# Interface changes in a minibinder against a stress-response A/B barrel protein

The target was a bacterial stress-response A/B barrel domain-containing protein. Its binding site comprised a helical stretch and the neighbouring strands.

Target sequence: MIRHIVMWKLKESAEGSSKIENAKKIKSELEALKSVIDEIEEIEVGINSSYAPDGNFDAVLSMTCSDFDALKRYAAHPAHQEIVQFMKKIVESRSAVDFEV

Starting sequence of the 80-residue helical minibinder: GLDNESFETFEEAEDQIFYLPLYDDSYMDLDDEDLEEFLRLMRLAVALHENDASPREQRRFIREFKRFLRRARRARRARQ

Backbone model:
């Protein structure tokens, strides 16, 4: 199993919405992929707590799939790619790690 | 990043095109048109892999991806 972790720092405002509104939107849309993309074993988006330090990233994805070929199919899936096009407009920076579980 | 054209086989090209969106922020610098083409090439790579593409189809993909990378680099330099 491969776990795909992505953290984002979001623009303070973009696409007519605040950072927190955009974080909630990508959480909703990414988690909804569970019912659309067969490769997804587990998926969750966390949003940085208002109680957390100001310097933290704003949101984190945890997605688990079977192997790197499954990760590639996830990355290229049209439903995921629609979200990527939106994310390009709202993201300031991105970091990722993939590891075996 | 967008500068790596060292791949010569389909397997190498596939590894490179998926490395960018998974581990590299440079794809976020693409304009909307180049992002659409990049996403299309990713879908094509998966389709070619899953359908055991012919050597001719593989060579075509390699050429298209290298052409894309050259265009994307020119567009980025023009914005500087």
């Amino acid at each position: 199993m491969i776990r795909h972790i992505v953290m984002w720092k979001l623009k303070e405002s973009a696409e007519g919405s605040s950072k927190i509104e955009n974080a909630k939107k990508i959480k909703s849309e990414l988690e909804a992929l569970k019912s659309v993309i067969d490769e997804i074993e587990e998926i969750e988006v966390g949003i940085n707590s208002s109680y957390a330090p100001d310097g933290n990233f704003d949101a984190v994805l945890s997605m688990t799939c079977s192997d790197f070929d499954a990760l590639k199919r996830y990355a290229a899936h049209p439903a995921h790619q629609e979200i990527v096009q939106f994310m390009k407009k709202i993201v300031e920076s991105r970091s990722a790690v993939d590891f075996e579980v | 990043g967008l500068d790596n054209e060292s791949f010569e086989t389909f397997e190498e090209a596939e590894d490179q095109i998926f490395y960018l969106p998974l581990y590299d922020d440079s794809y976020m610098d693409l304009d909307d048109e180049d992002l659409e083409e990049f996403l299309r090439l990713m879908r094509l790579a998966v389709a070619l892999h899953e359908n055991d593409a012919s050597p001719r189809e593989q060579r075509r993909f390699i050429r298209e991806f290298k052409r894309f990378l050259r265009r994307a680099r020119r567009a980025r330099r023009a914005r500087q």

All structures, and all gains or losses in binding, were computed rather than measured. Each step changed the best binder so far, called the reference, and was compared with it.

At the start, binder helix 1 met target L71, K72, A75, A76, R94 and D98. Helix 2 lay against target V91 and R94, and helix 3 ran along target A75, A76, Q81, Q85 and K88.

## Binder helices 1 to 3 across the site

Step 1 combined P21G, M42Y and R43I, and the predicted verdict was weaker binding. Binder G21 lost the backbone hydrogen bond to target R94. Y42 kept methionine's packing on target A75 and A76, while I43 touched target A76 and Q81 without arginine's hydrogen bond. The salt bridge from binder D15 to target K72 also disappeared. No single change could be blamed.

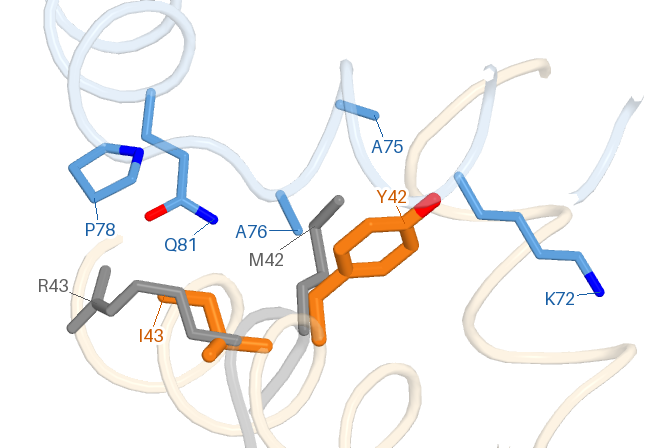
M42Y and R43I, with old side chains in gray and new ones in orange, near target K72, A75, A76, P78 and Q81 in blue. Dashes in these pictures mark polar contacts in a single prediction; some don't hold up in repeat predictions, and the text doesn't count them.

Introduced in step 2, M28D, D31E and L39T gave a much lower predicted affinity, with no reliable binding pose. Binder M28 had rested on target V91 and R94, and L39 on target Q81 and Q85, whereas D31 had only grazed the target. Making two hydrophobic contact residues polar was a plausible cause.

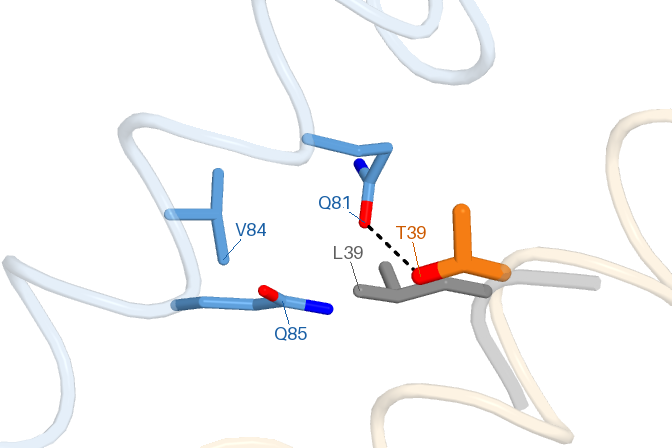
L39T near target Q81, V84 and Q85.

L22P, in step 3, severely impaired modelled binding and left the binder's placement uncertain. The leucine had packed against target L71 and made a backbone hydrogen bond to target R94. Proline lacks an amide hydrogen and constrains the backbone, so it may have disrupted both interactions.

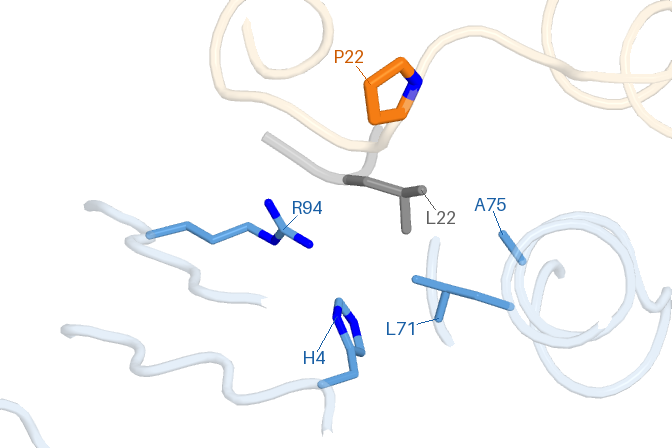
L22P laid onto the reference pose, near target H4, L71, A75 and R94.

For E14M, F18L and E36Q in step 4, the computed effect was destabilizing for binding. Binder L18 retained target K72 but no longer reached A75 and A76 as the ring had, and position 14 remained marginal. Binder Q36 gained a hydrogen bond to target Q85, while the salt bridge from binder D32 to target K88 was lost.

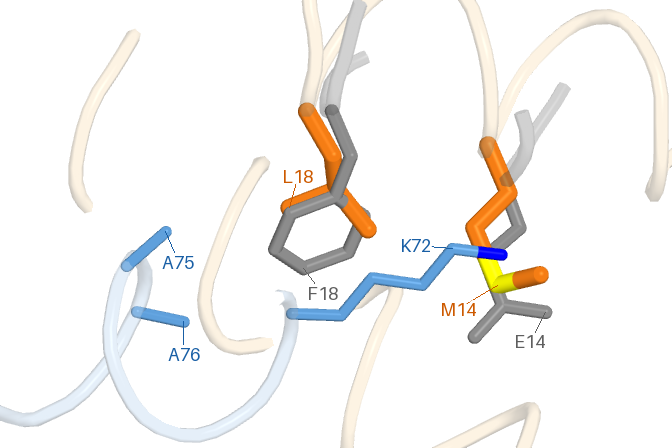
F18L and E14M near target K72, A75 and A76.

With M28A and L35M in step 5, the expected affinity was compromised. Binder A28 gave up methionine's contacts with target V91 and R94, and M35 kept target K88 but lost Q85. Binder L22 also left target L71. Thinner packing across the interface probably accounted for the decline.

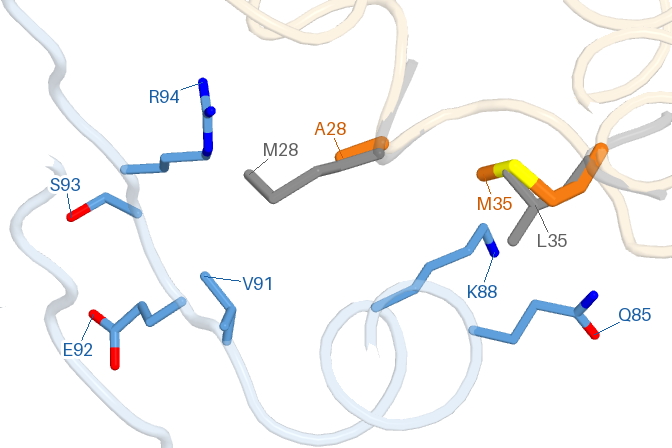
M28A and L35M near target Q85, K88, V91 and R94.

## The target helices from K72 to K88

Step 6 tested F18E, which greatly impaired predicted binding and yielded no dependable pose. The phenylalanine had covered target K72, A75 and A76. Although glutamate could in principle pair with the lysine, two alanine methyl groups offer a charge nothing, which suggested that this patch needed a nonpolar partner.

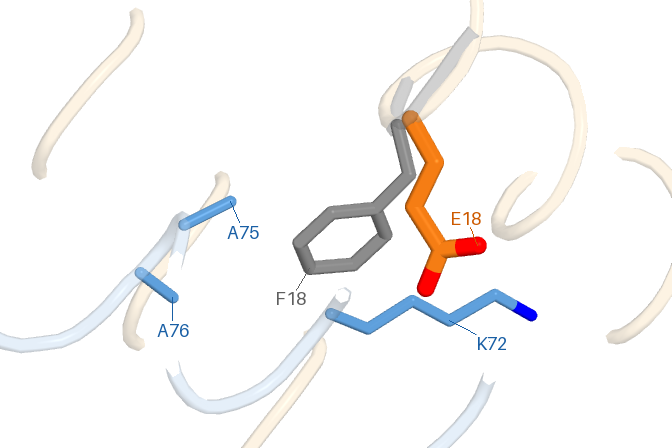
F18E laid onto the reference pose, near target K72, A75 and A76.

The change in step 7 was F18I, and it was predicted to be roughly neutral for binding. Isoleucine kept only target K72, but binder Y19 now met target F68 and K72, and binder D25 hydrogen-bonded to the backbone of target R94. These gains may have offset the lost alanine contacts. The starting design remained the reference.

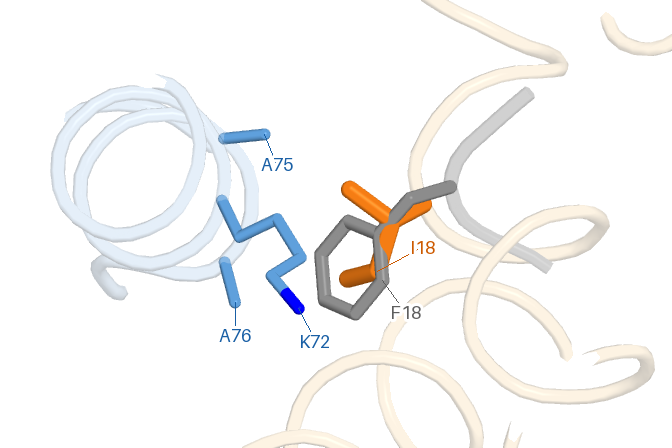
F18I near target K72, A75 and A76.

Introduced alone in step 8, R43Y lowered the modelled affinity. Arginine had both packed against and hydrogen-bonded to target Q81, whereas tyrosine leaned on target P78. Neither this nor a new contact between binder V46 and target A76 appeared to compensate.

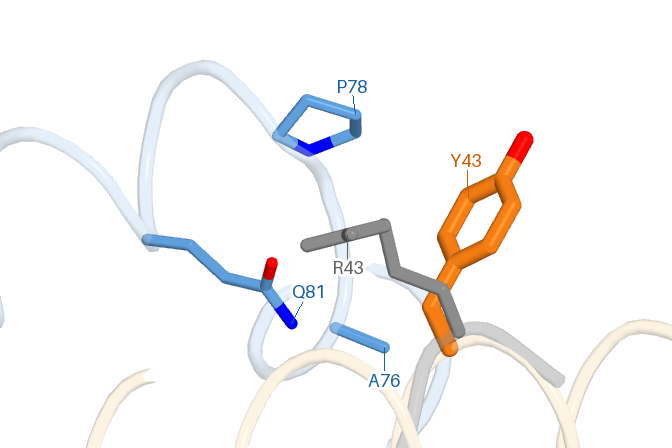
R43Y near target A76, P78 and Q81.

Step 9 isolated L39T, which sharply weakened predicted binding and left no trustworthy pose. Leucine had lain against target Q81 and Q85, with a backbone hydrogen bond to Q81. Threonine is shorter, more polar and less suited to a helix, any of which could have mattered. This change was sufficient to produce a loss like that of step 2.

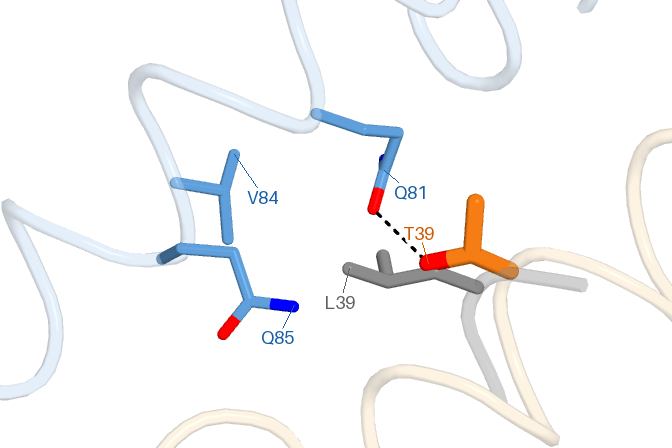
L39T beside target Q81, V84 and Q85.

Step 10 paired Y27W with E36D, and the computed verdict was stabilizing for binding. Tyrosine had rested on target R94, while the larger indole lay against target V84 and K88, plausibly covering more nonpolar surface. Binder D36 hydrogen-bonded to target Q85, where E36 had made no lasting contact, although binder D32 lost its salt bridge to target K88. The two contributions were not separated, and both changes entered the reference.

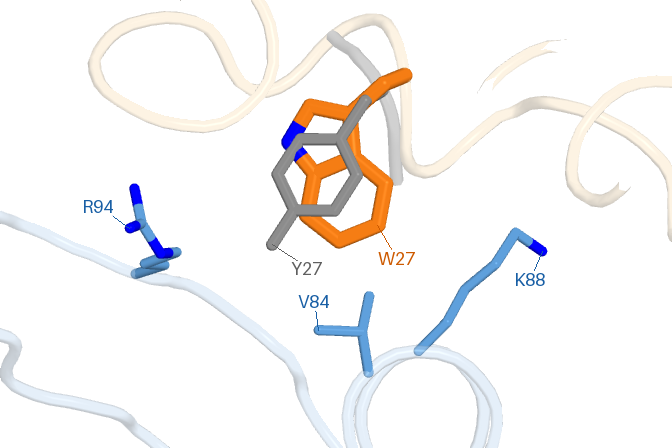
Y27W near target V84, K88 and R94.

With L39P and R43M in step 11, predicted affinity fell steeply and the binder could not be placed with confidence. Both original residues had engaged target Q81. Proline probably distorted binder helix 3, and methionine could not replace arginine as a hydrogen-bond donor.

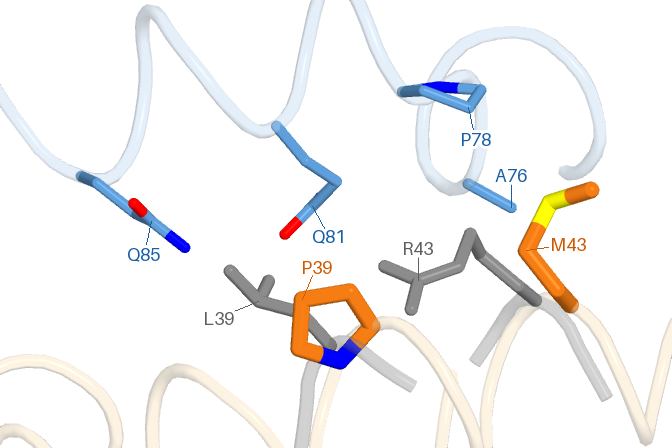
R43M and L39P near target A76, P78, Q81 and Q85.

## The surface around target K88 and its flanks

M28L, L35F and R59Q, combined in step 12, improved modelled binding. Binder L28 kept target V91 and added a backbone hydrogen bond to target K88. The F35 ring extended leucine's contacts with target Q85 and K88 to the hydrophobic V84, while binder W27 shifted from target V84 to R94. Binder Y23 and M42 lost some packing. Position 59 made no persistent contact, so the other two changes were the likelier contributors, but all three were carried forward.

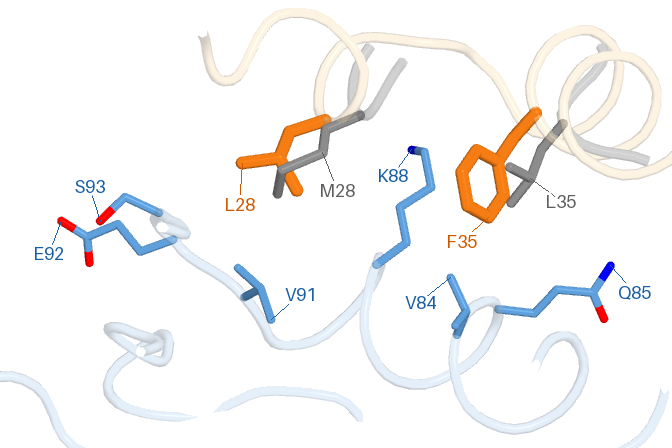
M28L and L35F near target V84, Q85, K88 and V91.

Step 13 comprised F18Y, W27Y and E50Y, and the prediction was strongly destabilizing, with no reliable pose. The changes added a hydroxyl near target A75 and A76, removed the indole from target K88 and R94, and eliminated the charge that had paired binder E50 with target R73. Any of these could have contributed.

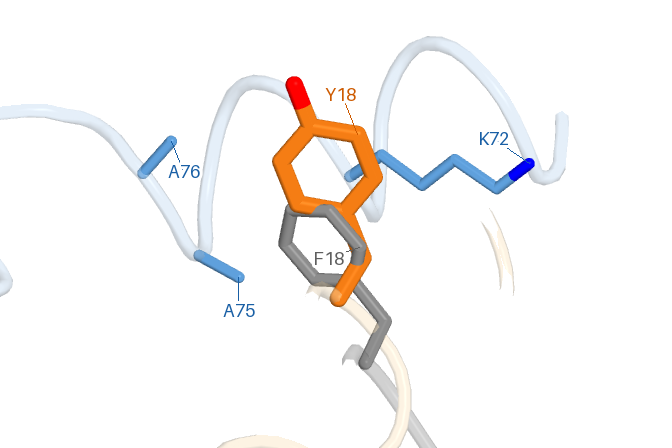
F18Y near target K72, A75 and A76.

Introduced in step 14, F35Q gave a far lower expected affinity. Glutamine retained target K88 but lost V84 and Q85, and binder L28 lost its backbone hydrogen bond. Packing regained by binder L22, Y23 and W27 did not rescue the design, which pointed to a need for hydrophobic bulk at position 35.

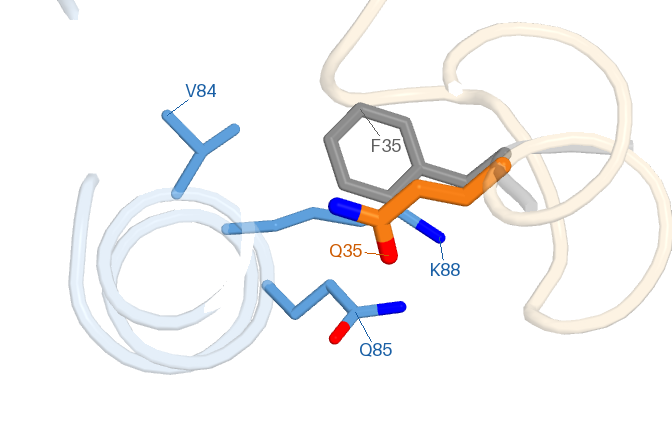
F35Q near target V84, Q85 and K88.

Step 15 tested D25N with F35Y, which greatly impaired computed binding. Binder N25 kept aspartate's hydrogen bond to the backbone of target R94 and added packing there. Y35 held target Q85 and K88 but lost V84. The hydroxyl may have suited that surface poorly, but contacts were also gained elsewhere, and the size of the loss was not explained.

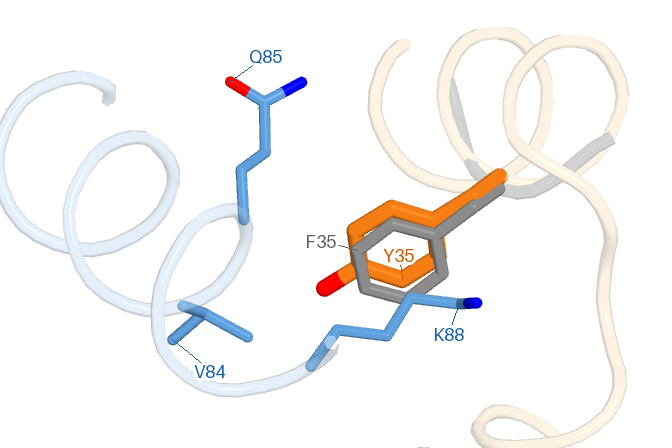
F35Y near target V84, Q85 and K88.

For L28M and R43T in step 16, the predicted verdict was much weaker binding. Binder M28 touched target V91 and S93 but lacked the backbone hydrogen bond to target K88, from which binder W27 also withdrew. T43 still hydrogen-bonded to target Q81 but lost arginine's packing on target A76 and Q81. Either set of losses could have been responsible.

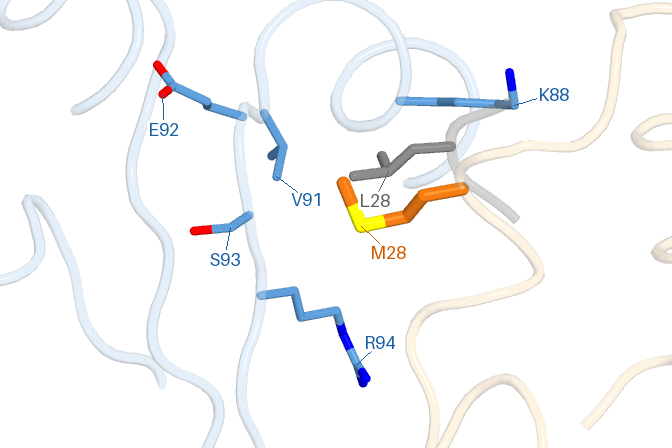
L28M near target K88, V91, S93 and R94.

## The region between target A75 and R94

Together, D25S, L39E and M42E in step 17 severely compromised the modelled affinity. Binder S25 lost the hydrogen bond to target R94. E39 kept leucine's contacts and added a hydrogen bond to target Q85, while E42 traded packing on target A75 for one to Q81. The cost of partly burying two carboxylates may have outweighed these bonds, and binder W27 and L28 also lost contacts with target K88.

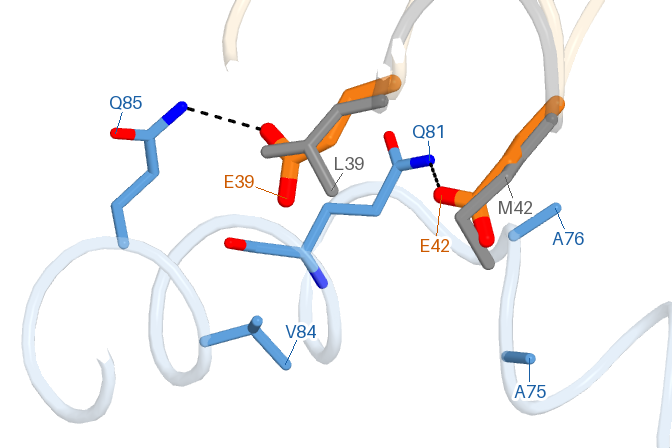
L39E and M42E near target A75, A76, Q81 and Q85.

F18K and L30V, in step 18, drastically weakened predicted binding and left the pose unresolved. Lysine replaced the ring on target K72, A75 and A76, probably bringing like charges together. Valine may also have disturbed the binder loop, where L30 had made a backbone hydrogen bond to target K88.

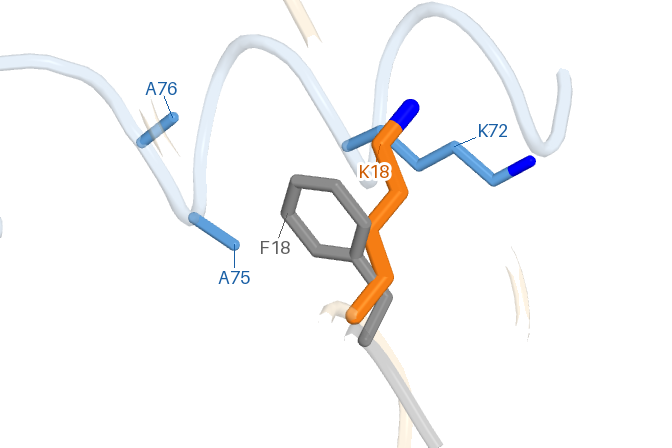
F18K laid onto the reference pose, near target K72, A75 and A76.

The change in step 19 was P21F, and it was computed to be strongly stabilizing for binding. In the reference, proline only brushed target R94. Phenylalanine made a backbone hydrogen bond to that residue and packed against target A75, H80 and V84, apparently filling a largely nonpolar space. Binder L22, Y23 and W27 regained packing on target L71, D98 and V84, respectively. The change was kept.

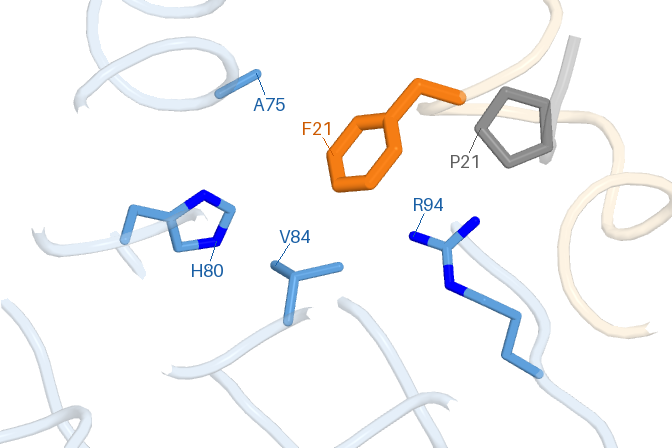
P21F near target A75, H80, V84 and R94.

## The whole interface

The best design came from step 19 and carried P21F, Y27W, M28L, L35F, E36D and R59Q. It was predicted to bind far better than the start, with a confidently modelled interface.

Final sequence: GLDNESFETFEEAEDQIFYLFLYDDSWLDLDDEDFDEFLRLMRLAVALHENDASPREQQRFIREFKRFLRRARRARRARQ

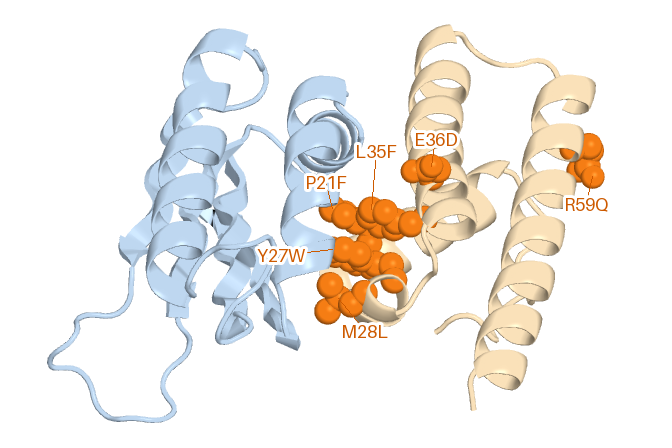
The final complex, with the target in pale blue, the binder in pale orange and side chains that differ from the start as orange spheres.

The predictions favored large hydrophobic side chains on the target helices, supported by backbone hydrogen bonds to target K88 and R94. The clearest evidence was for phenylalanine at binder position 21 against target A75, H80 and V84, phenylalanine at 35 against target V84, Q85 and K88, and leucine at 39 against target Q81 and Q85. Binder position 18 accepted phenylalanine or isoleucine, while leucine at 22 and arginine at 43 were best retained. Binder W27, L28 and D36 were favored only as parts of combined changes.

The predictions argued against proline at binder position 22, glutamate at 18, glutamine at 35, threonine at 39 and tyrosine at 43. Combined changes also cast doubt on proline or charge at 39, charge at 42, lysine at 18, small residues at 28 and tyrosine at 18 or 35. Overall, they favored keeping the core contacts nonpolar, even where a polar replacement offered an extra hydrogen bond.